The target is a toxin of the RelE/ParE family, from a type II toxin-antitoxin system in Micrococcales. The site is a helical surface where exposed aliphatic side chains lie among several acidic residues and an arginine.

Target sequence: MTSRRADHDIESAVDHYLDEGAHAAALDFVDAIDDARSLISAHPTLGSARFAVETGIDGLRSLALRRFPFVVLYTDDTDAMRVHRVLHTSRDLPVEFSGA

Starting nanobody (VHH): QLQLVESGGGLVQPGGSLRLSCAASGFKFSKSSMAWVRQPHGKGLEYIAQISKWKDFPYYSDSVKGRFTISRDNAKNTLYLQMNSLKPEDTAMYYCAKSDPTTSSSSLYKGQGTQVTVSS

Predicted structure:
């Protein structure tokens, strides 16, 4: 399950690749997101808990995308595995998450 | 081998509708995101819609948003584009596309395309 904000993060990344003419990368990026969602669904504790400490958000985990400089920020909620953000690794992720 | 075959194009009046189909084979269709791209005569390729394997967060260009709907049937290995409220500006060769797994570059694999002509 992806949040409305995570959907916007993904759309913005796709727009960026398309603006650069990198059409195959736009497709590959979405495939990487889908693969990450499969991994965290099967292995909820796979991602790093580092940002839970830095942000003060209990249960927050991060998983780096294959082939792309992005991280998926998620929680294993009672009702669903929830993707909250998909952020570029060059950003200050605790600040970007908290300020989103 | 990897094959994408588009169909459903034709001549239609402005305001009309068409449904394009793309029959896919030679790869794991259900595990791949898919796109529709189009090329008006004498112009560059326009990326118009994209759908993930999970069918959530579809992408649409501003030129088609609200008028076109991308969808897929993984059981039939088929990608669709429902085109409503067609305009003369939608006249183009339409291709379904995927990332080409045989190259390390950002290249698309496209089918041969299907022509859509919107004219009164």
């Amino acid at each position: 399950m992806t949040s409305r904000r995570a959907d916007h993060d993904i759309e913005s990344a796709v727009d960026h690749y398309l603006d650069e003419g990198a059409h195959a990368a736009a497709l590959d990026f979405v495939d990487a997101i889908d693969d990450a969602r499969s991994l965290i669904s099967a292995h909820p504790t796979l991602g790093s808990a580092r940002f839970a400490v830095e942000t003060g958000i209990d249960g927050l985990r991060s998983l780096a995308l294959r082939r792309f400089p992005f991280v998926v920020l998620y929680t294993d909620d009672t009702d669903a595995m929830r993707v909250h953000r998909v952020l570029h690794t060059s950003r200050d992720l605790p600040v970007e998450f908290s300020g989103a | 081998q990897l094959q994408l075959v588009e169909s459903g194009g034709g001549l239609v009046q402005p305001g009309g509708s068409l449904r394009l189909s793309c029959a896919a084979s030679g790869f794991k269709f259900s595990k791949s995101s898919m796109a529709w791209v189009r090329q008006p005569h004498g112009k560059g390729l326009e990326y118009i819609a994209q759908i993930s394997k999970w069918k959530d967060f579809p992408y649409y260009s501003d030129s088609v948003k609200g008028r076109f709907t991308i969808s897929r049937d993984n059981a039939k290995n088929t990608l669709y584009l429902q085109m409503n409220s067609l305009k003369p500006e939608d006249t183009a060769m339409y291709y379904c596309a995927k990332s080409d797994p045989t190259t390390s570059s950002s290249s698309l694999y496209k089918g041969q395309g299907t022509q859509v002509t919107v004219s009164s």

All structures and outcomes here are computed, and none has been checked by experiment. Residues are numbered sequentially along each chain, not by an antibody scheme. Each mutant is compared with the reference, the best design so far, which at first is the starting nanobody.

W54D with D56G is predicted to impair binding severely. In the reference, binder W54 lies against target R37, and binder D56 forms a salt bridge with the same arginine. The mutant cannot be placed reliably, which suggests that a new carboxylate at 54 does not make up for losing both contacts.

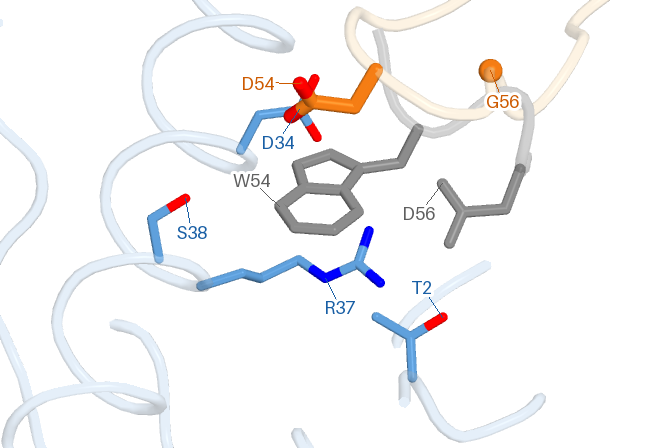
W54D and D56G laid onto the reference pose, with old side chains in gray, new ones in orange and target T2, D34, R37 and S38 in blue. Dashes in these pictures mark polar contacts in a single prediction; the text counts only contacts that most of the models share.

With A35W and K53R, predicted affinity rises, and this mutant becomes the reference. The tryptophan keeps the alanine's contact with target L27 and also reaches V30. The lysine meets target D34 and D35, whereas the arginine hydrogen-bonds to S38. The pose shifts too, rearranging the contacts of binder S33, so neither replacement can be credited alone.

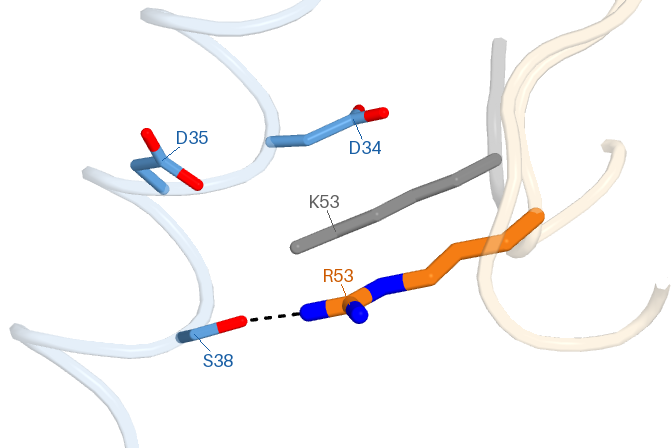
K53R beside target D34, D35 and S38.

S32Y with P58L is predicted to improve binding, and both are carried forward. Neither old residue has a steady target contact, the new tyrosine only grazes target D31, and the leucine stays uninvolved. Binder S33 turns from target D34 to V30 and D31, while binder R53 loses its bond to S38. The benefit may be indirect, through loop shape, since the new side chains' contacts explain little.

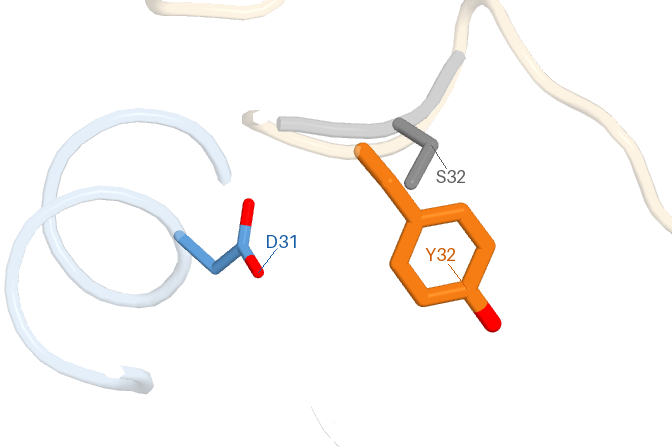
S32Y next to target D31.

Y59V makes predicted affinity fall sharply. The tyrosine spreads across target E11, V14, D15 and L18 and hydrogen-bonds to D15. Valine yields no dependable binding mode, probably because it has neither the reach nor the hydroxyl.

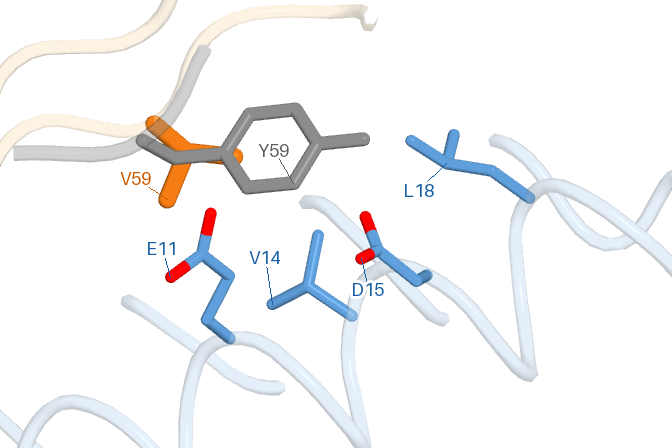
Y59V with target E11, V14, D15 and L18.

R53F is predicted to impair binding greatly. In the current reference, the arginine forms salt bridges with target D34 and D35, and also rests against D34 with a backbone hydrogen bond. The mutant has no credible pose, consistent with a nonpolar ring being a poor partner for two carboxylates.

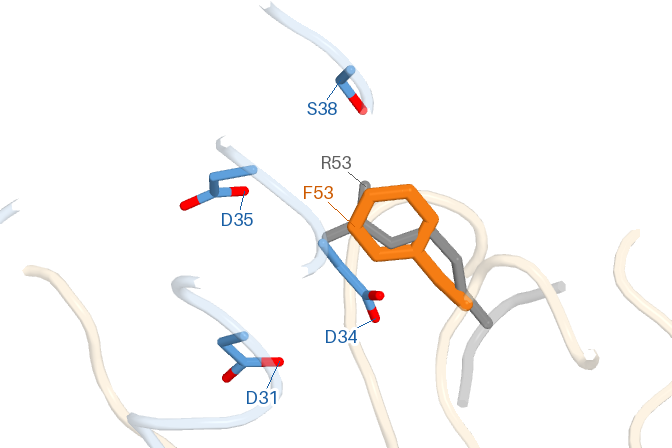
R53F with target D31, D34, D35 and S38.

Pairing W35A with S52T lowers predicted affinity. Alanine still touches target L27, and threonine presses on V30 and D34, which the serine only brushes. Binder Q50 gains contacts with target A26 and L27, but binder R53 trades its salt bridge and backbone bond with D34 for a bond to S38. This mutant alone cannot say which replacement is responsible.

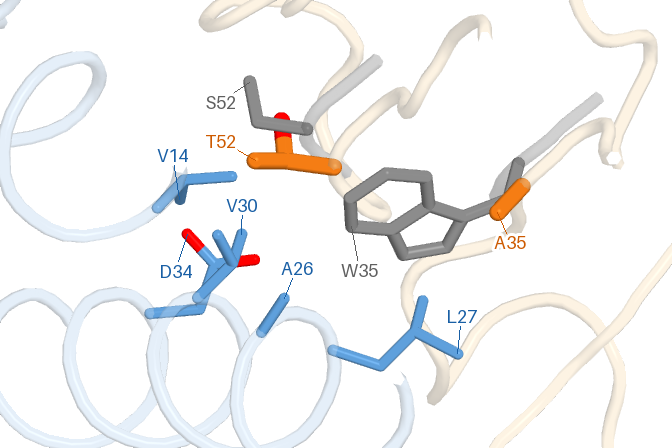
W35A and S52T among target V14, A26, L27, V30 and D34.

For Q50R with Y59T, predicted affinity falls steeply. The glutamine contacts target V30 and the tyrosine covers the helix from E11 to L18, while the mutant cannot be positioned with confidence. Losing the ring may be enough, as with Y59V, so the effect of arginine at 50 stays unresolved.

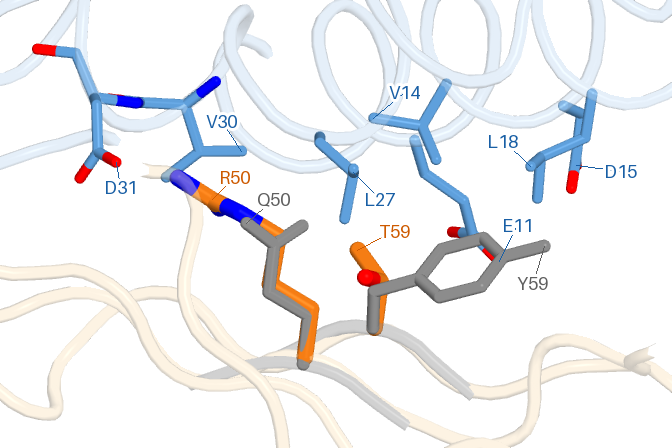
Y59T and Q50R laid onto the reference pose, with target E11, V14, D15, L18, L27, V30 and D31.

R53N with S106L is predicted to impair binding markedly. Asparagine keeps the backbone hydrogen bond to target D34 but forms neither of the arginine's salt bridges. Leucine retains the serine's contact with target A24 and adds D28. The lost charge is a likely cause, though a nonpolar group beside D28 could also be costly.

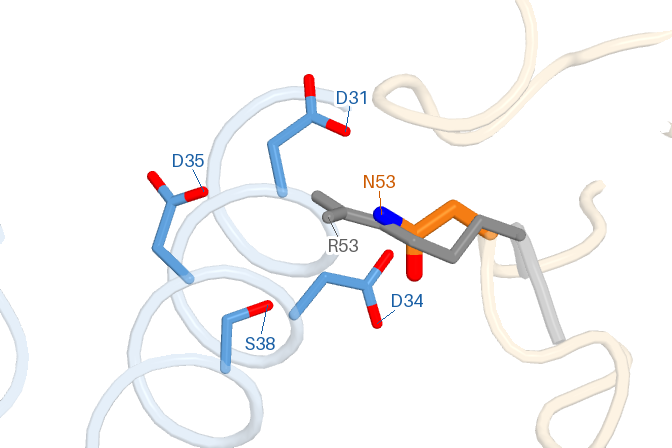
R53N facing target D31, D34, D35 and S38.

W54Y and F57D together bring a large fall in predicted affinity. The tryptophan leans on target D34 and R37, and the phenylalanine on D7, I10 and V30. No trustworthy complex emerges for the mutant. Aspartate looks ill suited to a hydrophobic patch bordered by an acid, but the smaller ring at 54 may contribute.

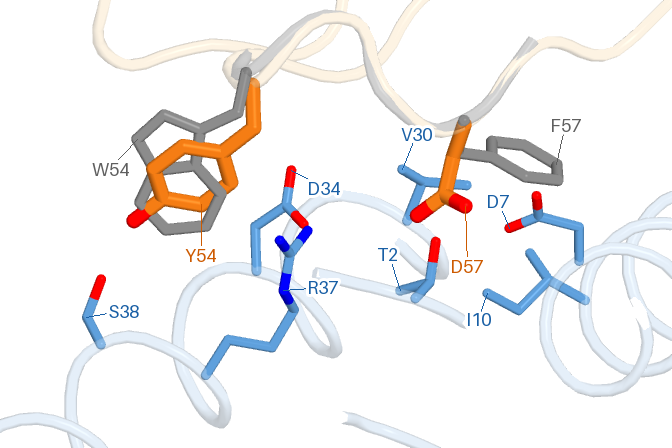
F57D and W54Y laid onto the reference pose, with target T2, D7, I10, V30, D34, R37 and S38.

S52R is predicted to impair binding heavily. The serine sits just within reach of target V30 and D34, and with arginine the binder's placement becomes uncertain. Although the neighbourhood is acidic, there is probably too little room for so long a side chain.

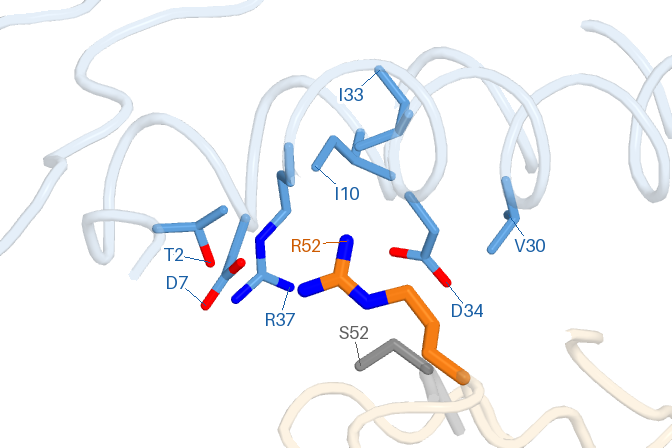
S52R amid target T2, D7, I10, V30, I33, D34 and R37.

With R53K and F57N, predicted affinity falls far below the reference. Lysine hydrogen-bonds to target S38 in place of the bridges to D34 and D35. Asparagine only skims target T2, D7, I10, I33 and R37, where phenylalanine sits firmly on D7, I10 and V30. The pose shifts, bringing binder D62 near the like charge of target D15. Since lysine preserves the charge, the missing ring is the likelier cause.

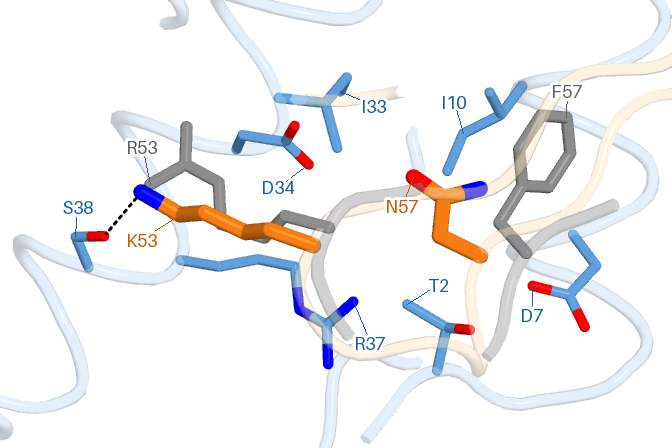
R53K and F57N with target T2, D7, I10, I33, D34, R37 and S38.

D56G with F57K is predicted to impair binding strongly. The pair removes both the salt bridge to target R37 and the ring over I10 and V30, leaving no reliable pose. Either loss could matter, and glycine may also loosen the loop.

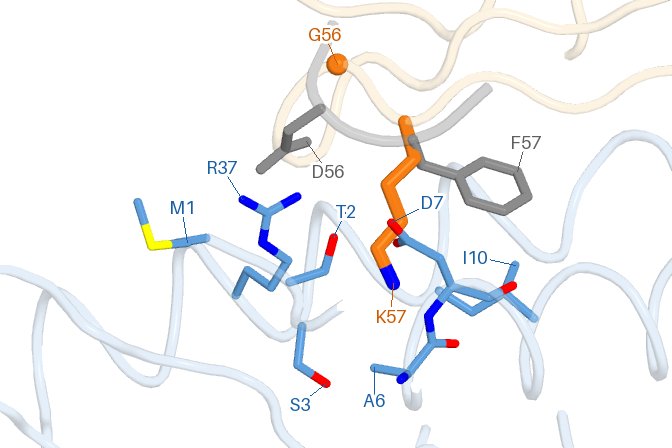
F57K and D56G laid onto the reference pose, with target M1, T2, S3, A6, D7, I10 and R37.

Under W35L and D56E, predicted affinity drops sharply. The old residues contact target L27 and R37 respectively, and the mutant finds no convincing placement. Both replacements keep their chemical class, so the contacts do not explain a loss this large.

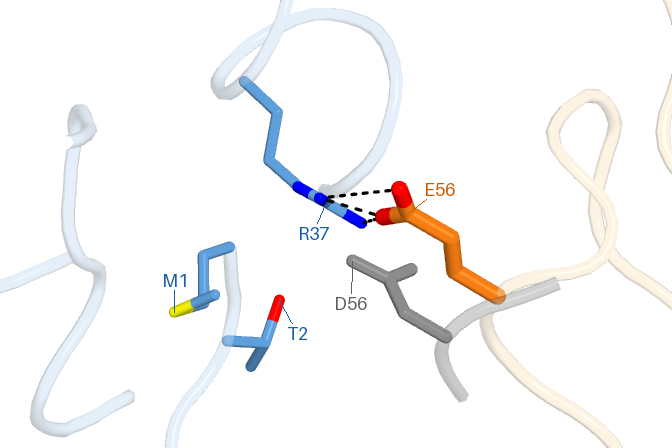
D56E near target M1, T2 and R37.

Q50F with L108R is predicted to impair binding. Each position keeps its partner, target V30 for 50 and L27 for 108, but the pose moves. Binder S33 exchanges target V30 and D31 for D34, and binder D62 approaches target D15. The bulkier residues may nudge the nanobody into a less favourable seat.

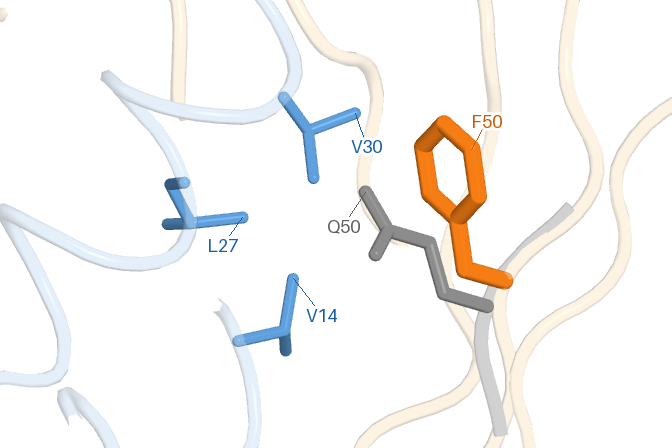
Q50F beside target V14, L27 and V30.

Combining R53L and S99L causes a steep fall in predicted affinity. Leucine at 53 still touches target D34 but makes none of the arginine's polar bonds. At 99, a faint contact with target D31 gives way to contacts with L27 and D28, while binder S33 loses its bonds to D31. The added nonpolar contact apparently does not repay the polar losses.

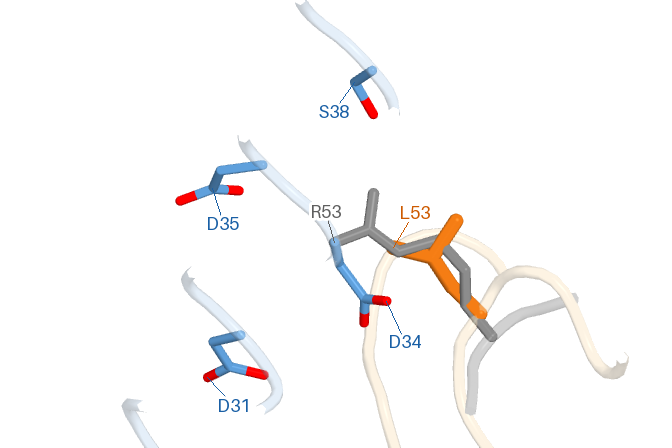
R53L with target D31, D34, D35 and S38.

Y59A is predicted to impair binding drastically. A methyl group cannot span target E11, V14, D15 and L18 as the tyrosine does, and the modelled complex is unreliable. Together with Y59V, this points to a need for a large side chain here.

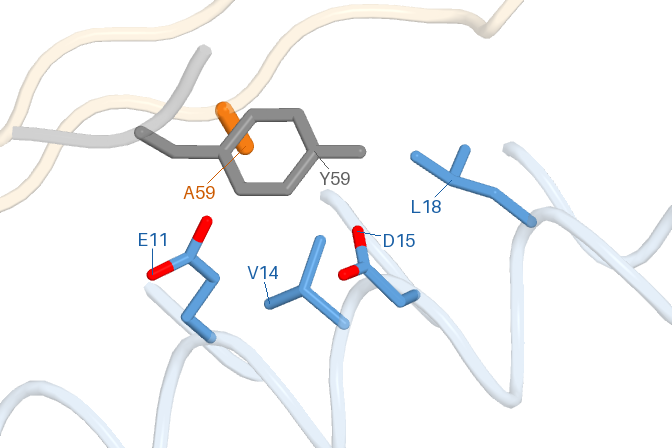
Y59A opposite target E11, V14, D15 and L18.

With W35A alone, predicted affinity rises greatly, and this mutant becomes the reference. Alanine keeps the contact with target L27. Binder Q50 leaves target V30 to lie against L27 and hydrogen-bond to the A26 backbone, and binder S33 also reaches L27, though binder Y47 loses it. The small residue seems to let its neighbours settle against the helix. Because W35A with S52T does worse from the same reference, the threonine is implicated in that earlier loss.

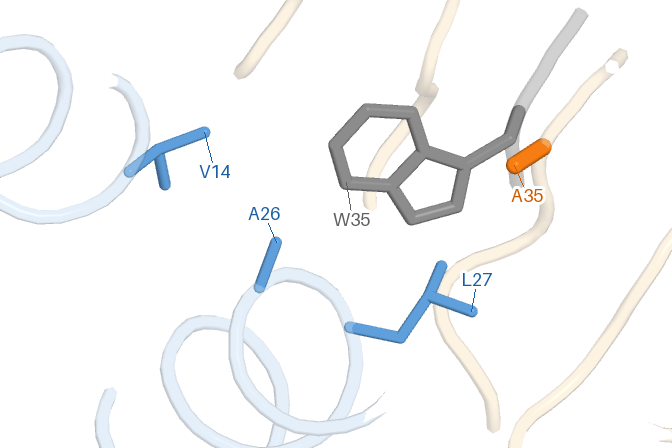
W35A with target V14, A26 and L27.

S52H is predicted to impair binding substantially. Histidine bears on target V30, which the serine only brushes, and binder S33 gains a hydrogen bond to D31. However, S33 loses target L27, and binder R53 loses a salt bridge to D31. As with threonine and arginine, extra bulk at 52 probably disturbs the neighbours.

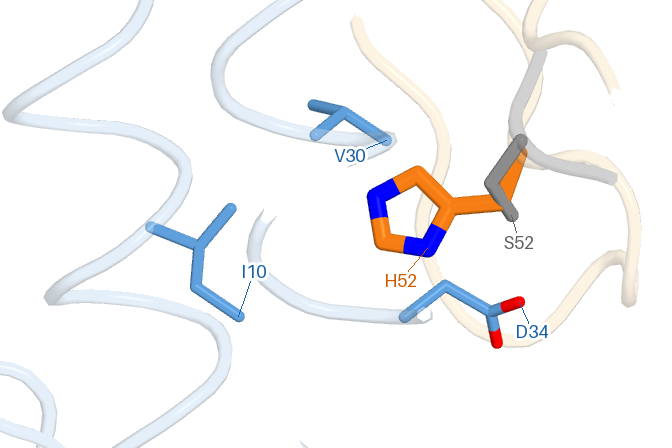
S52H with target I10, V30 and D34.

The best design overall is the mutant made by W35A alone. It differs from the start by S32Y, K53R and P58L, has a confidently modelled interface and is predicted to bind far better.

Final sequence: QLQLVESGGGLVQPGGSLRLSCAASGFKFSKYSMAWVRQPHGKGLEYIAQISRWKDFLYYSDSVKGRFTISRDNAKNTLYLQMNSLKPEDTAMYYCAKSDPTTSSSSLYKGQGTQVTVSS

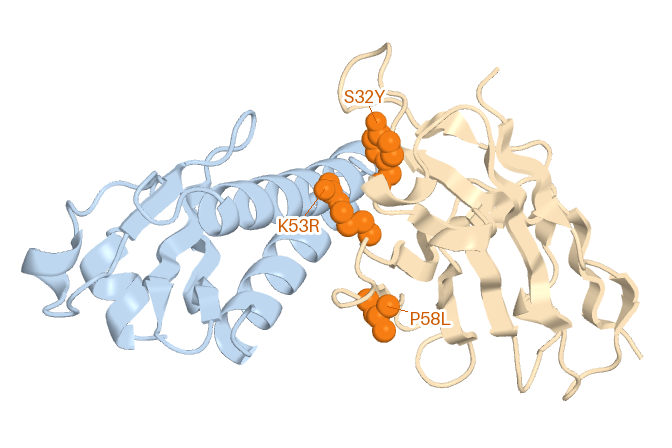
The final complex, with the target in pale blue, the binder in pale orange and the side chains changed by S32Y, K53R and P58L as orange spheres.

The predictions favour a binder that covers the target's aliphatic residues with aromatic rings: Y59 on target V14 and L18, and F57 on I10, E11, V14 and V30. They also favour a positive side chain at 53, where arginine bridges target D31, D34 and D35. Binder W54 and D56 engage target R37 and are worth keeping, although they, like F57, are only replaced in pairs. Y32 and L58 help together, for reasons the contacts leave unclear.

Small residues are preferred at binder positions 35 and 52, with alanine and serine apparently leaving room for S33 and Q50 to meet the target between A26 and D31. Around them, binder Y47 contacts target L18 and H23, L108 contacts H23 and A24, and S99 hydrogen-bonds to D28. The predictions argue against bulk at 35 or 52, a neutral residue at 53, a polar or charged one at 57, and a short one at 59.